# Tuning an antibody Fv against a Nitrospirota beta-lactamase-related protein

A surface rich in glutamate and exposed backbone poses an awkward chemical problem: a binder that covers these groups strips away their water and must offer suitable partners in return. The site here, on a beta-lactamase-related domain-containing protein from a Nitrospirota bacterium, was such a surface, made of a helix, a strand edge and neighbouring loops. All the structures and binding outcomes below were computed, and none was measured.

Target sequence, possibly a single domain: MKHKLKGNYEREREVWLDGERLDPKPSQKYHNHSPDGFNWGYLGSGCAQLALAIMLKLTGEAVGYQMFKEKVIAGLPQGESFEIEFEL

Starting Fv: VH: EVQLVQSGAEVKKPGASVKVSCKASGYTFTSNAMHWVRQAPGQGLEWMGRILLDSGNTNYAQKFQGRVTMTRDTSISTAYMELSRLRSDDTAVYYCARKYFAYWGQGTLVTVSS VL: QSVLTQPPSVSEAPRQRVTISCSGSSSNIVIGSVHWYQQLPGKAPKLLIYYNDKRAAGVSDRFSGSKSGTSASLAISGLQSEDEADYYCAATDVSLRAWVFGGGTKLTVL

Predicted structure:
């Protein structure tokens, strides 16, 4: 199943998954990698937080989020907005 | 309206360096990355790298690592690309660009000849 | 060879339709968005299509973009002589952590 992910760097790095704003708080409660919320385009805590949030939202579990960070999130254009499609 | 205005054409000898400037207007300067792309005569577009205008962090294409330096001066909304140890195959038009290359500078011709 | 592969040239008669392909991989076209640019002789590139299929402001609806699998396409209908230009695709590559351009396609309107 294809999912759409959008990041708006200029609007405080807000992220939209399948048309719905992705709230950092639920994934931070699960494991707080980044108190400041989401980021992308490098290997670090904001990117780990985003990957975790996506996996929890889409699957209900954290399984595989570090791999998703490394394969997808870290490769996004750092410091820029983006729109991508992906399948788990 | 977003505008990117680059410095003028340059003629250089092999072994020299060149520094091209790109002044931005009509846009919050530090809101995203500035990219540099070059195009040799009769050839395609080649991404050289980008600088994050808010932090100054850079990412260079591997081909240019060690020869390119990208900087910016936020007080005058200007980005710079410096290419060192020039050789004849560095002759190209150099462009700055922003936002998935939606905005381009006019290009700066750099000619490297003996 | 470029990461994104385009045919070096295409040609077609006026008022006809042409398609320009951009072939990539799972690390770029499949996961990311493809953008398309027109470059007229002596000019900077101009954005035509962004995020696969959205037309930039002021771009004619004769231009359209699509992607499927590892490939993307730019289509130009109702060809006009002013469409003669070089056309480039671009995408991010997540494994290279870089932007990549296709090698470019020269369109001739015969």
């Amino acid at each position: 199943m294809k999912h759409k992910l959008k990041g708006n760097y200029e609007r405080e790095r807000e992220v939209w998954l399948d048309g719905e704003r992705l709230d950092p708080k639920p994934s931070q409660k699960y494991h707080n990698h980044s108190p400041d919320g989401f980021n992308w385009g490098y290997l670090g805590s904001g990117c780990a937080q985003l990957a975790l949030a996506i996996m929890l939202k889409l699957t209900g579990e954290a399984v595989g989020y570090q791999m998703f960070k490394e394969k997808v999130i870290a490769g996004l254009p750092q410091g820029e907005s983006f729109e991508i499609e992906f399948e788990l | 309206e977003v505008q990117l205005v680059q410095s003028g054409a340059e003629v250089k000898k092999p072994g020299a360096s060149v520094k091209v400037s790109c002044k931005a207007s009509g846009y919050t300067f530090t809101s995203n990355a500035m990219h540099w792309v070059r195009q040799a005569p009769g050839q395609g577009l080649e991404w050289m790298g980008r600088i994050l205008l808010d932090s100054g962090n850079t990412n260079y294409a591997q081909k240019f690592q060690g020869r390119v330096t990208m900087t910016r001066d936020t007080s005058i909304s200007t980005a710079y690309m410096e290419l060192s140890r020039l050789r004849s195959d560095d002759t190209a038009v150099y462009y700055c660009a922003r936002k998935y290359f939606a905005y381009w500078g006019q290009g700066t011709l750099v000619t490297v000849s003996s | 060879q470029s990461v994104l592969t385009q045919p070096p040239s295409v040609s077609e008669a006026p008022r006809q339709r042409v398609t320009i392909s951009c072939s990539g991989s799972s690390s770029n076209i499949v996961i990311g968005s493809v953008h398309w640019y027109q470059q007229l002789p002596g000019k900077a590139p101009k954005l035509l299509i962004y995020y696969n299929d959205k037309r930039a402001a002021g771009v004619s609806d004769r231009f359209s973009g699509s992607k499927s699998g590892t490939s993307a396409s730019l289509a130009i209908s109702g060809l006009q002589s002013e469409d003669e230009a070089d056309y480039y695709c671009a995408a991010t590559d997540v494994s290279l952590r870089a932007w990549v351009f296709g090698g470019g396609t020269k369109l001739t309107v015969l």

Numbering runs sequentially along each chain rather than following an antibody scheme, and binder residues are labelled heavy or light. In the starting model, the heavy chain met the target loops carrying Tyr9, Glu10 and Gln78 to Glu80. The light chain reached from the helix around target Ala74 to the strand spanning Phe82 to Glu85. Each trial was built on, and compared with, the parent sequence, meaning the best design up to that point.

## Trial 1: heavy Y27L and light Y51W

Heavy Y27L with light Y51W was predicted to weaken binding greatly. Heavy Tyr27, in CDR-H1, had hydrogen-bonded to target Glu10, while light Tyr51, in CDR-L2, had rested against target Phe82 and Glu83. The variant could not be placed reliably on the target. Leucine has no hydroxyl to offer a carboxylate, and tryptophan needs more room than tyrosine, so either swap could have been responsible. Both were discarded.

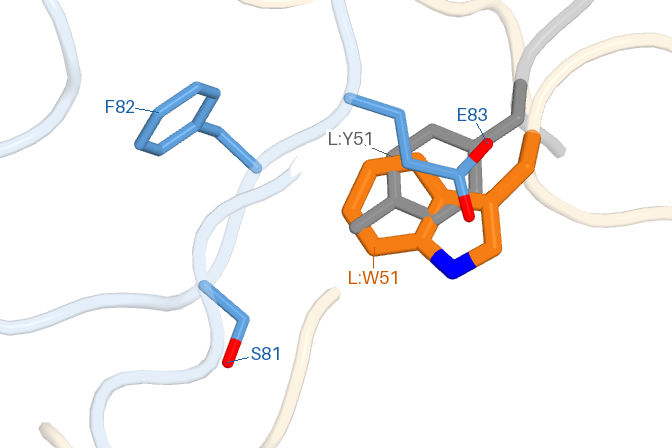
Light Y51W beside target Ser81, Phe82 and Glu83, with the old side chain gray, the new one orange and the target's residues blue. Each close-up shows one of several predicted models, with close polar atoms joined by dashes; the text counts only contacts that most of the models share.

## Trial 2: heavy N32D and light S33Q

Combining heavy N32D with light S33Q gave a far poorer predicted binder. Heavy Asn32 in CDR-H1 had formed a hydrogen bond with target Glu10, and light Ser33 in CDR-L1 with the backbone of target Glu83. No dependable complex emerged after the swaps. Aspartate may have repelled Glu10, or glutamine may have been too long for serine's short reach to the strand. Neither was kept.

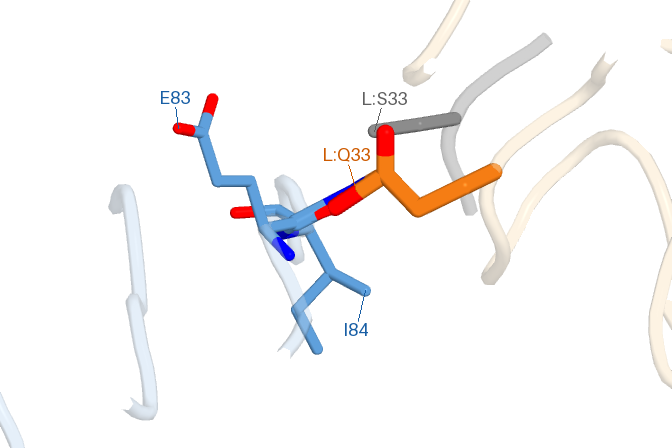
Light S33Q with target Glu83 and Ile84.

## Trial 3: heavy N32T and light T92E

Heavy N32T and light T92E together were predicted to diminish binding sharply. The first replaced the amide that bonded to target Glu10. The second put a carboxylate in CDR-L3 where threonine had touched target Pro77, whose nonpolar ring cannot compensate a charge. With no trustworthy binding arrangement to inspect, this trial alone could not divide the blame, and the parent sequence stood.

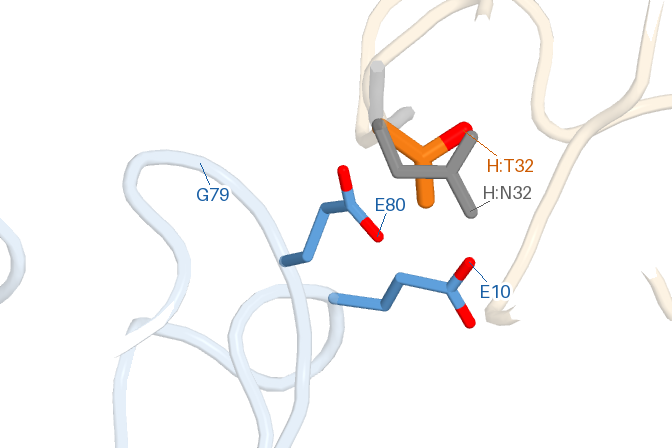
Heavy N32T near target Glu10, Gly79 and Glu80.

## Trial 4: light K54R

Light K54R was predicted to strengthen binding. Lysine at this CDR-L2 position had made a salt bridge with target Glu83, and arginine preserved it, although it also came near the positive charge of target Lys6. The broad guanidinium group can engage a carboxylate through several hydrogen-bond donors, which may have outweighed that repulsion. Light Arg54 entered the parent sequence.

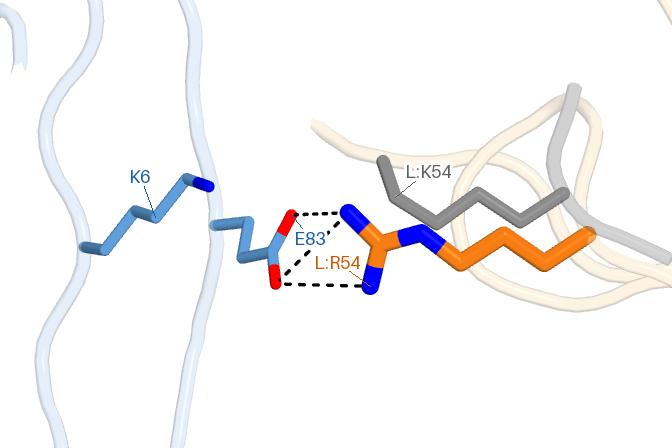
Light K54R with target Lys6 and Glu83.

## Trial 5: light Y51K

Light Y51K made a much poorer predicted binder. The tyrosine had lain against target Glu83, and with lysine the model no longer settled on a credible complex. A positive charge near a glutamate might look attractive, but light Arg54 already supplied one. Because the tryptophan variant in trial 1 had also fared badly, albeit with a second swap, the size and flat shape of tyrosine plausibly mattered. It was retained.

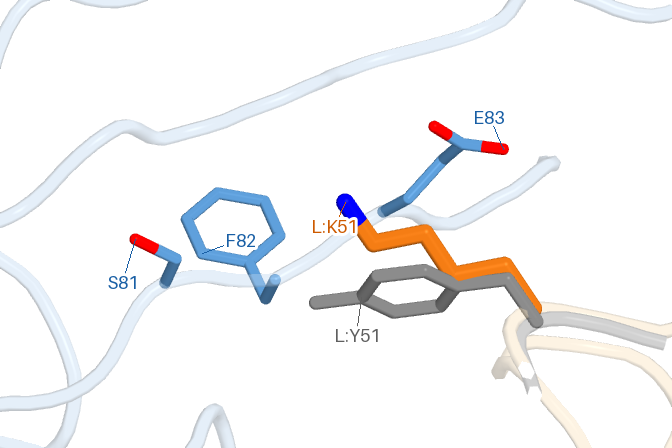
Light Y51K alongside target Ser81, Phe82 and Glu83.

## Trial 6: light R97T

The light R97T swap was predicted to weaken binding. Light Arg97, in CDR-L3, had leaned on Ala74 of the target helix, whereas threonine only grazed that residue. The shorter side chain probably lacked the reach to cover the helix surface, so arginine stayed.

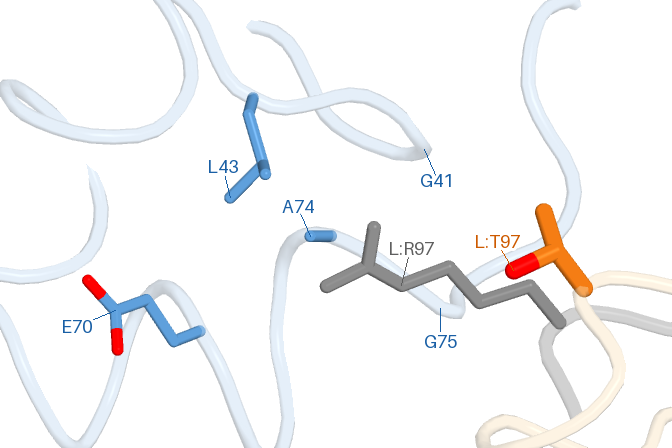
Light R97T with target Gly41, Leu43, Glu70, Ala74 and Gly75.

## Trial 7: light R97E

Light R97E was predicted to diminish binding severely. In place of arginine's contact with target Ala74, there was no convincing interface at all. Glutamate is shorter than arginine, cannot donate hydrogen bonds to backbone carbonyls when charged, and may have been repelled by target Glu70. Losing reach and reversing charge together would explain why it did worse than threonine. The swap was dropped.

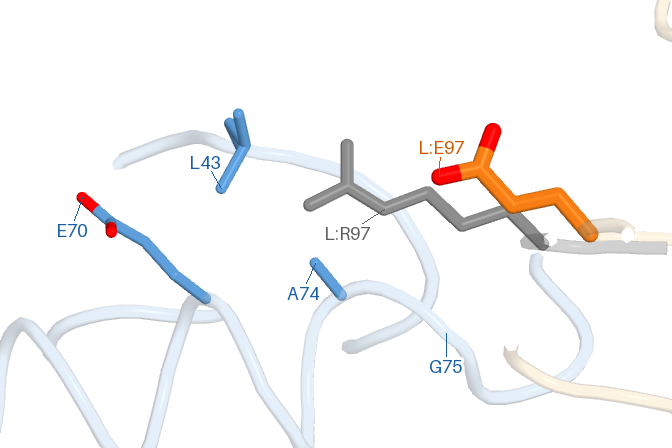
Light R97E near target Leu43, Glu70, Ala74 and Gly75.

## Trial 8: heavy S31Y and heavy L52M

With heavy S31Y and heavy L52M, the Fv became a far poorer predicted binder. Heavy Ser31 in CDR-H1 had only brushed target Glu10 and Gly79, while heavy Leu52 in CDR-H2 had sat against target Gln78. The variant's placement was too uncertain to yield contacts. A bulky ring or a longer methionine might have crowded the target loops, but neither was tested alone, and neither was carried forward.

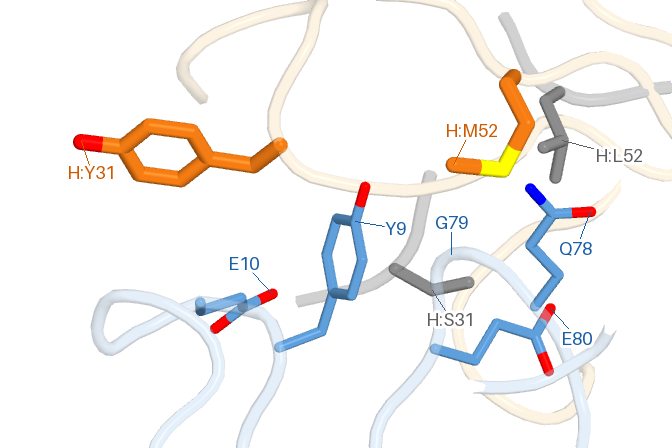
Heavy L52M and heavy S31Y with target Tyr9, Glu10, Gln78, Gly79 and Glu80.

## Trial 9: heavy L52V

Heavy L52V was predicted to boost binding greatly. Leucine had contacted target Gln78, while valine nestled against both Gln78 and Gly79. Heavy Ala33 also gained a backbone-to-backbone hydrogen bond with target Gly79. The likely explanation was that a shorter side chain let the loop approach closely enough for the main chains to pair. Heavy Val52 joined the parent sequence.

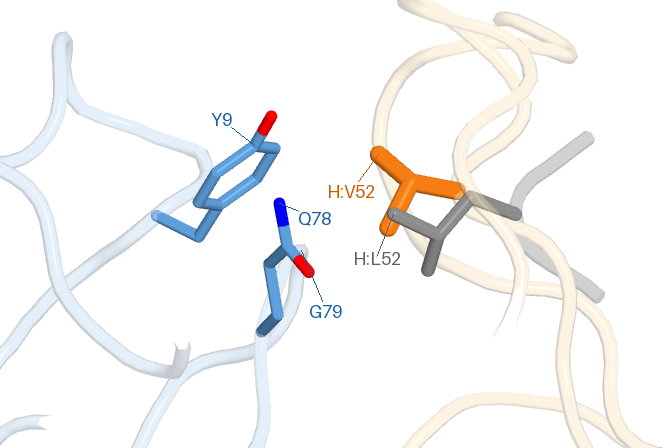
Heavy L52V beside target Tyr9, Gln78 and Gly79.

## Trial 10: heavy N32T

On its own, heavy N32T left predicted binding essentially unchanged. Asparagine's hydrogen bond to target Glu10 gave way to faint contact with Glu10 and Gly79, so that bond appeared dispensable. This pointed toward light T92E as the trouble in trial 3, although the parent sequence had changed since then. Heavy Asn32 remained.

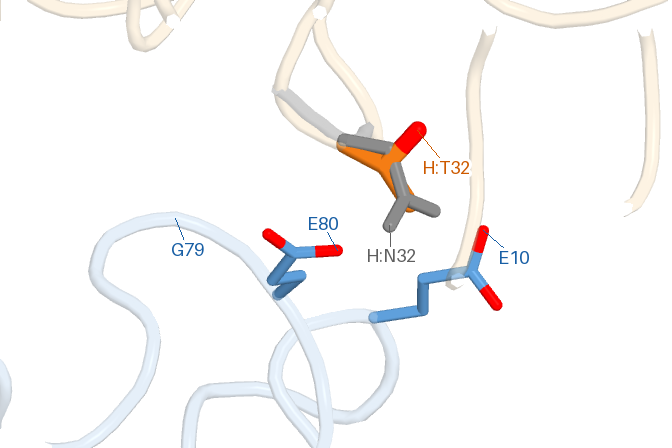
Heavy N32T with target Glu10, Gly79 and Glu80.

## Trial 11: heavy R50E and heavy V52I

Heavy R50E paired with heavy V52I was predicted to weaken binding considerably. Heavy Arg50, in CDR-H2, had touched and hydrogen-bonded to target Gln78; glutamate instead sat near the similarly charged target Glu80. Isoleucine kept valine's contacts with target Gln78 and Gly79, while light Trp99 lost its hydrogen bond to target Glu80.

New contacts did not make up the difference: heavy Tyr27 and Asn32 gained interactions with target Glu10, and light Tyr51 bonded to the backbone of target Ser81. Charge repulsion was the more obvious suspect, though isoleucine's extra bulk could have contributed. Both swaps were set aside.

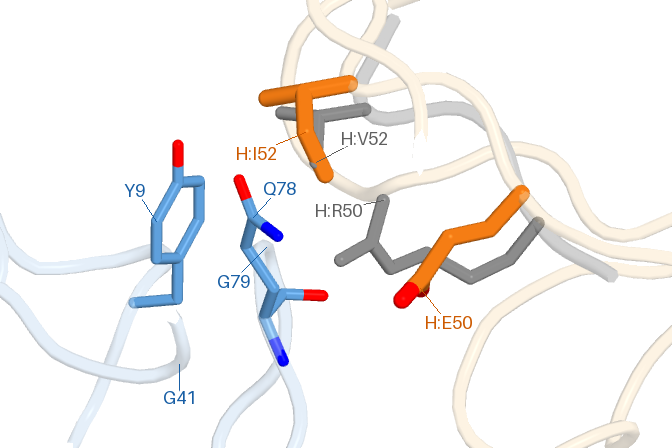
Heavy V52I and heavy R50E with target Tyr9, Gly41, Gln78 and Gly79.

## Trial 12: light G32S and light V94I

Light G32S plus light V94I yielded a better predicted binder. In CDR-L1, serine skimmed target Glu83 and Ile84 just as glycine had. In CDR-L3, isoleucine took over valine's contact with target Gly75, while light Arg97 lost contact with target Leu43. These contacts did not explain the gain. Serine might have steadied its loop, or isoleucine might have filled the space over Gly75 more fully. Both were carried forward.

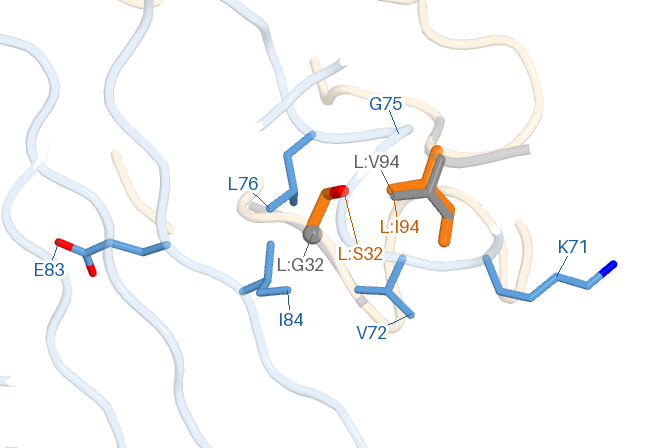
Light V94I and light G32S with target Lys71, Val72, Gly75, Leu76, Glu83 and Ile84.

## Trial 13: heavy S31A

Heavy S31A was predicted to make little difference to binding. Serine had made glancing contact with target Tyr9 and Glu10, and alanine sat more firmly against Glu10. A methyl group offers a carboxylate little, which may be why the closer contact brought no benefit. The parent sequence kept serine.

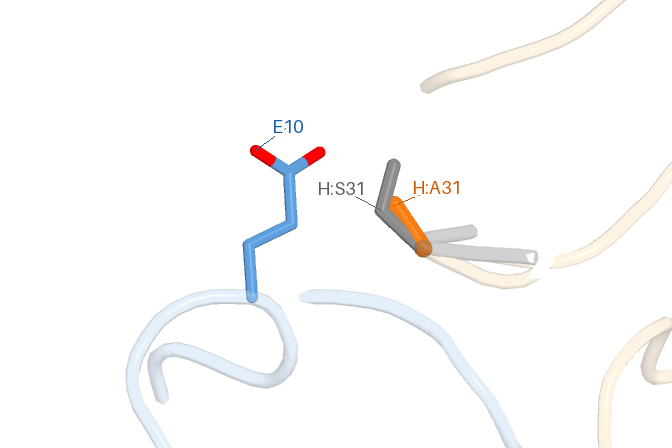
Heavy S31A next to target Glu10.

## Trial 14: heavy N32T and heavy R50S

Together, heavy N32T and heavy R50S were predicted to strengthen binding. Asparagine had bonded to target Glu10 and touched Glu80, whereas threonine hydrogen-bonded to the backbone of target Gly79. Serine gave up arginine's bond to target Gln78 and found no lasting partner. Light Trp99 gained contact with target Pro77, and heavy Ala33 lost contact with target Glu80.

Removing the bulky arginine may have let the loop settle differently, without introducing the negative charge of trial 11. Threonine alone had been neutral earlier, but serine was never tested alone, so the credit belonged to the pair. Both entered the parent sequence.

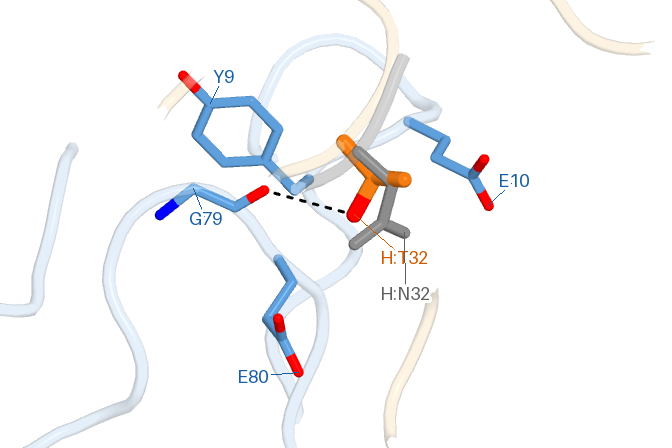
Heavy N32T with target Tyr9, Glu10, Gly79 and Glu80.

## Trial 15: heavy S31R and light T92S

Heavy S31R with light T92S gave an about equally good predicted binder. Arginine lay against target Glu10, which serine had only grazed, but formed no salt bridge. Light Ser92, lacking threonine's methyl group, kept only a faint contact with target Pro77. Heavy Thr32 exchanged its bond to target Gly79 for contact with Glu10, and heavy Asn57 gained a hydrogen bond to target Gln78. Gains and losses may have cancelled, and neither swap was kept.

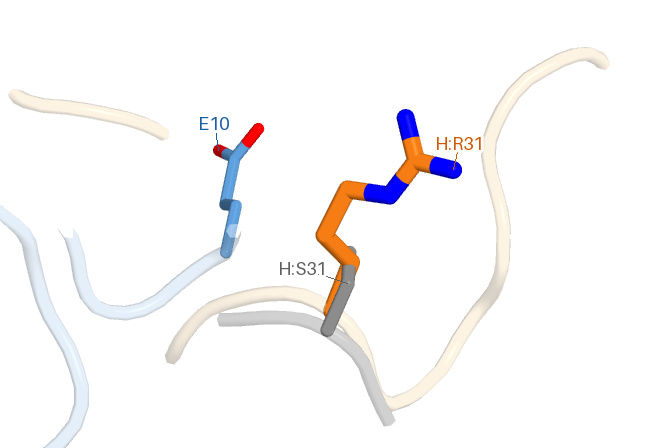
Heavy S31R beside target Glu10.

## The resulting design

The best design came from trial 14 and carried heavy N32T, R50S and L52V with light G32S, K54R and V94I. It was a far better predicted binder than the starting Fv, with a confidently modelled interface.

Final Fv: VH: EVQLVQSGAEVKKPGASVKVSCKASGYTFTSTAMHWVRQAPGQGLEWMGSIVLDSGNTNYAQKFQGRVTMTRDTSISTAYMELSRLRSDDTAVYYCARKYFAYWGQGTLVTVSS VL: QSVLTQPPSVSEAPRQRVTISCSGSSSNIVISSVHWYQQLPGKAPKLLIYYNDRRAAGVSDRFSGSKSGTSASLAISGLQSEDEADYYCAATDISLRAWVFGGGTKLTVL

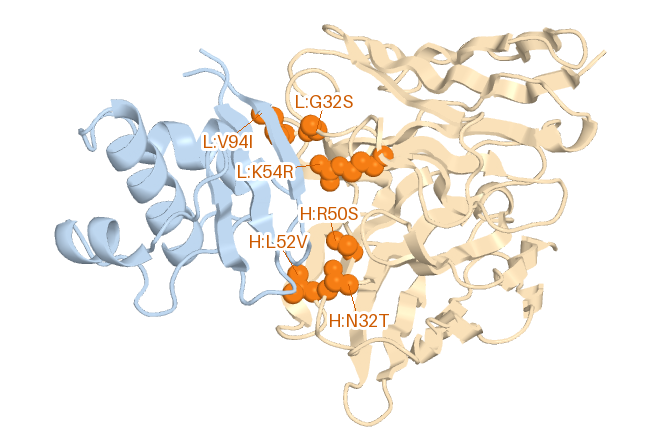
The whole final complex, with the target pale blue, the binder pale orange and side chains that differ from the start as orange spheres.

## What this target wants from a binder

At the target loop from Pro77 to Glu80, the predictions favored compact side chains and backbone pairing. Valine suited heavy position 52, and heavy Thr32 with Ser50 worked as a pair. In the final model, heavy Thr32 and Ala33 bonded to the backbone of target Gly79, heavy His35 bonded to target Glu80, and light Thr92 and Trp99 covered target Pro77. On the neighbouring loop, heavy Tyr27 and Lys99 engaged target Glu10, and heavy Asp54 bonded to target Tyr9. Extra contact from heavy position 31 brought no evident gain.

Along the target strand, the predictions favored tyrosine at light position 51 and arginine at light position 54, facing Glu83, with light Ile31 and Ser33 bonding to the backbone. Over the helix, they favored the long, positive light Arg97, along with light Ile94 accompanied by Ser32.

The clearest swaps to avoid were lysine at light position 51 and threonine or glutamate at light position 97. More broadly, every variant that added an acidic side chain was a far poorer predicted binder, although only light R97E was tested alone.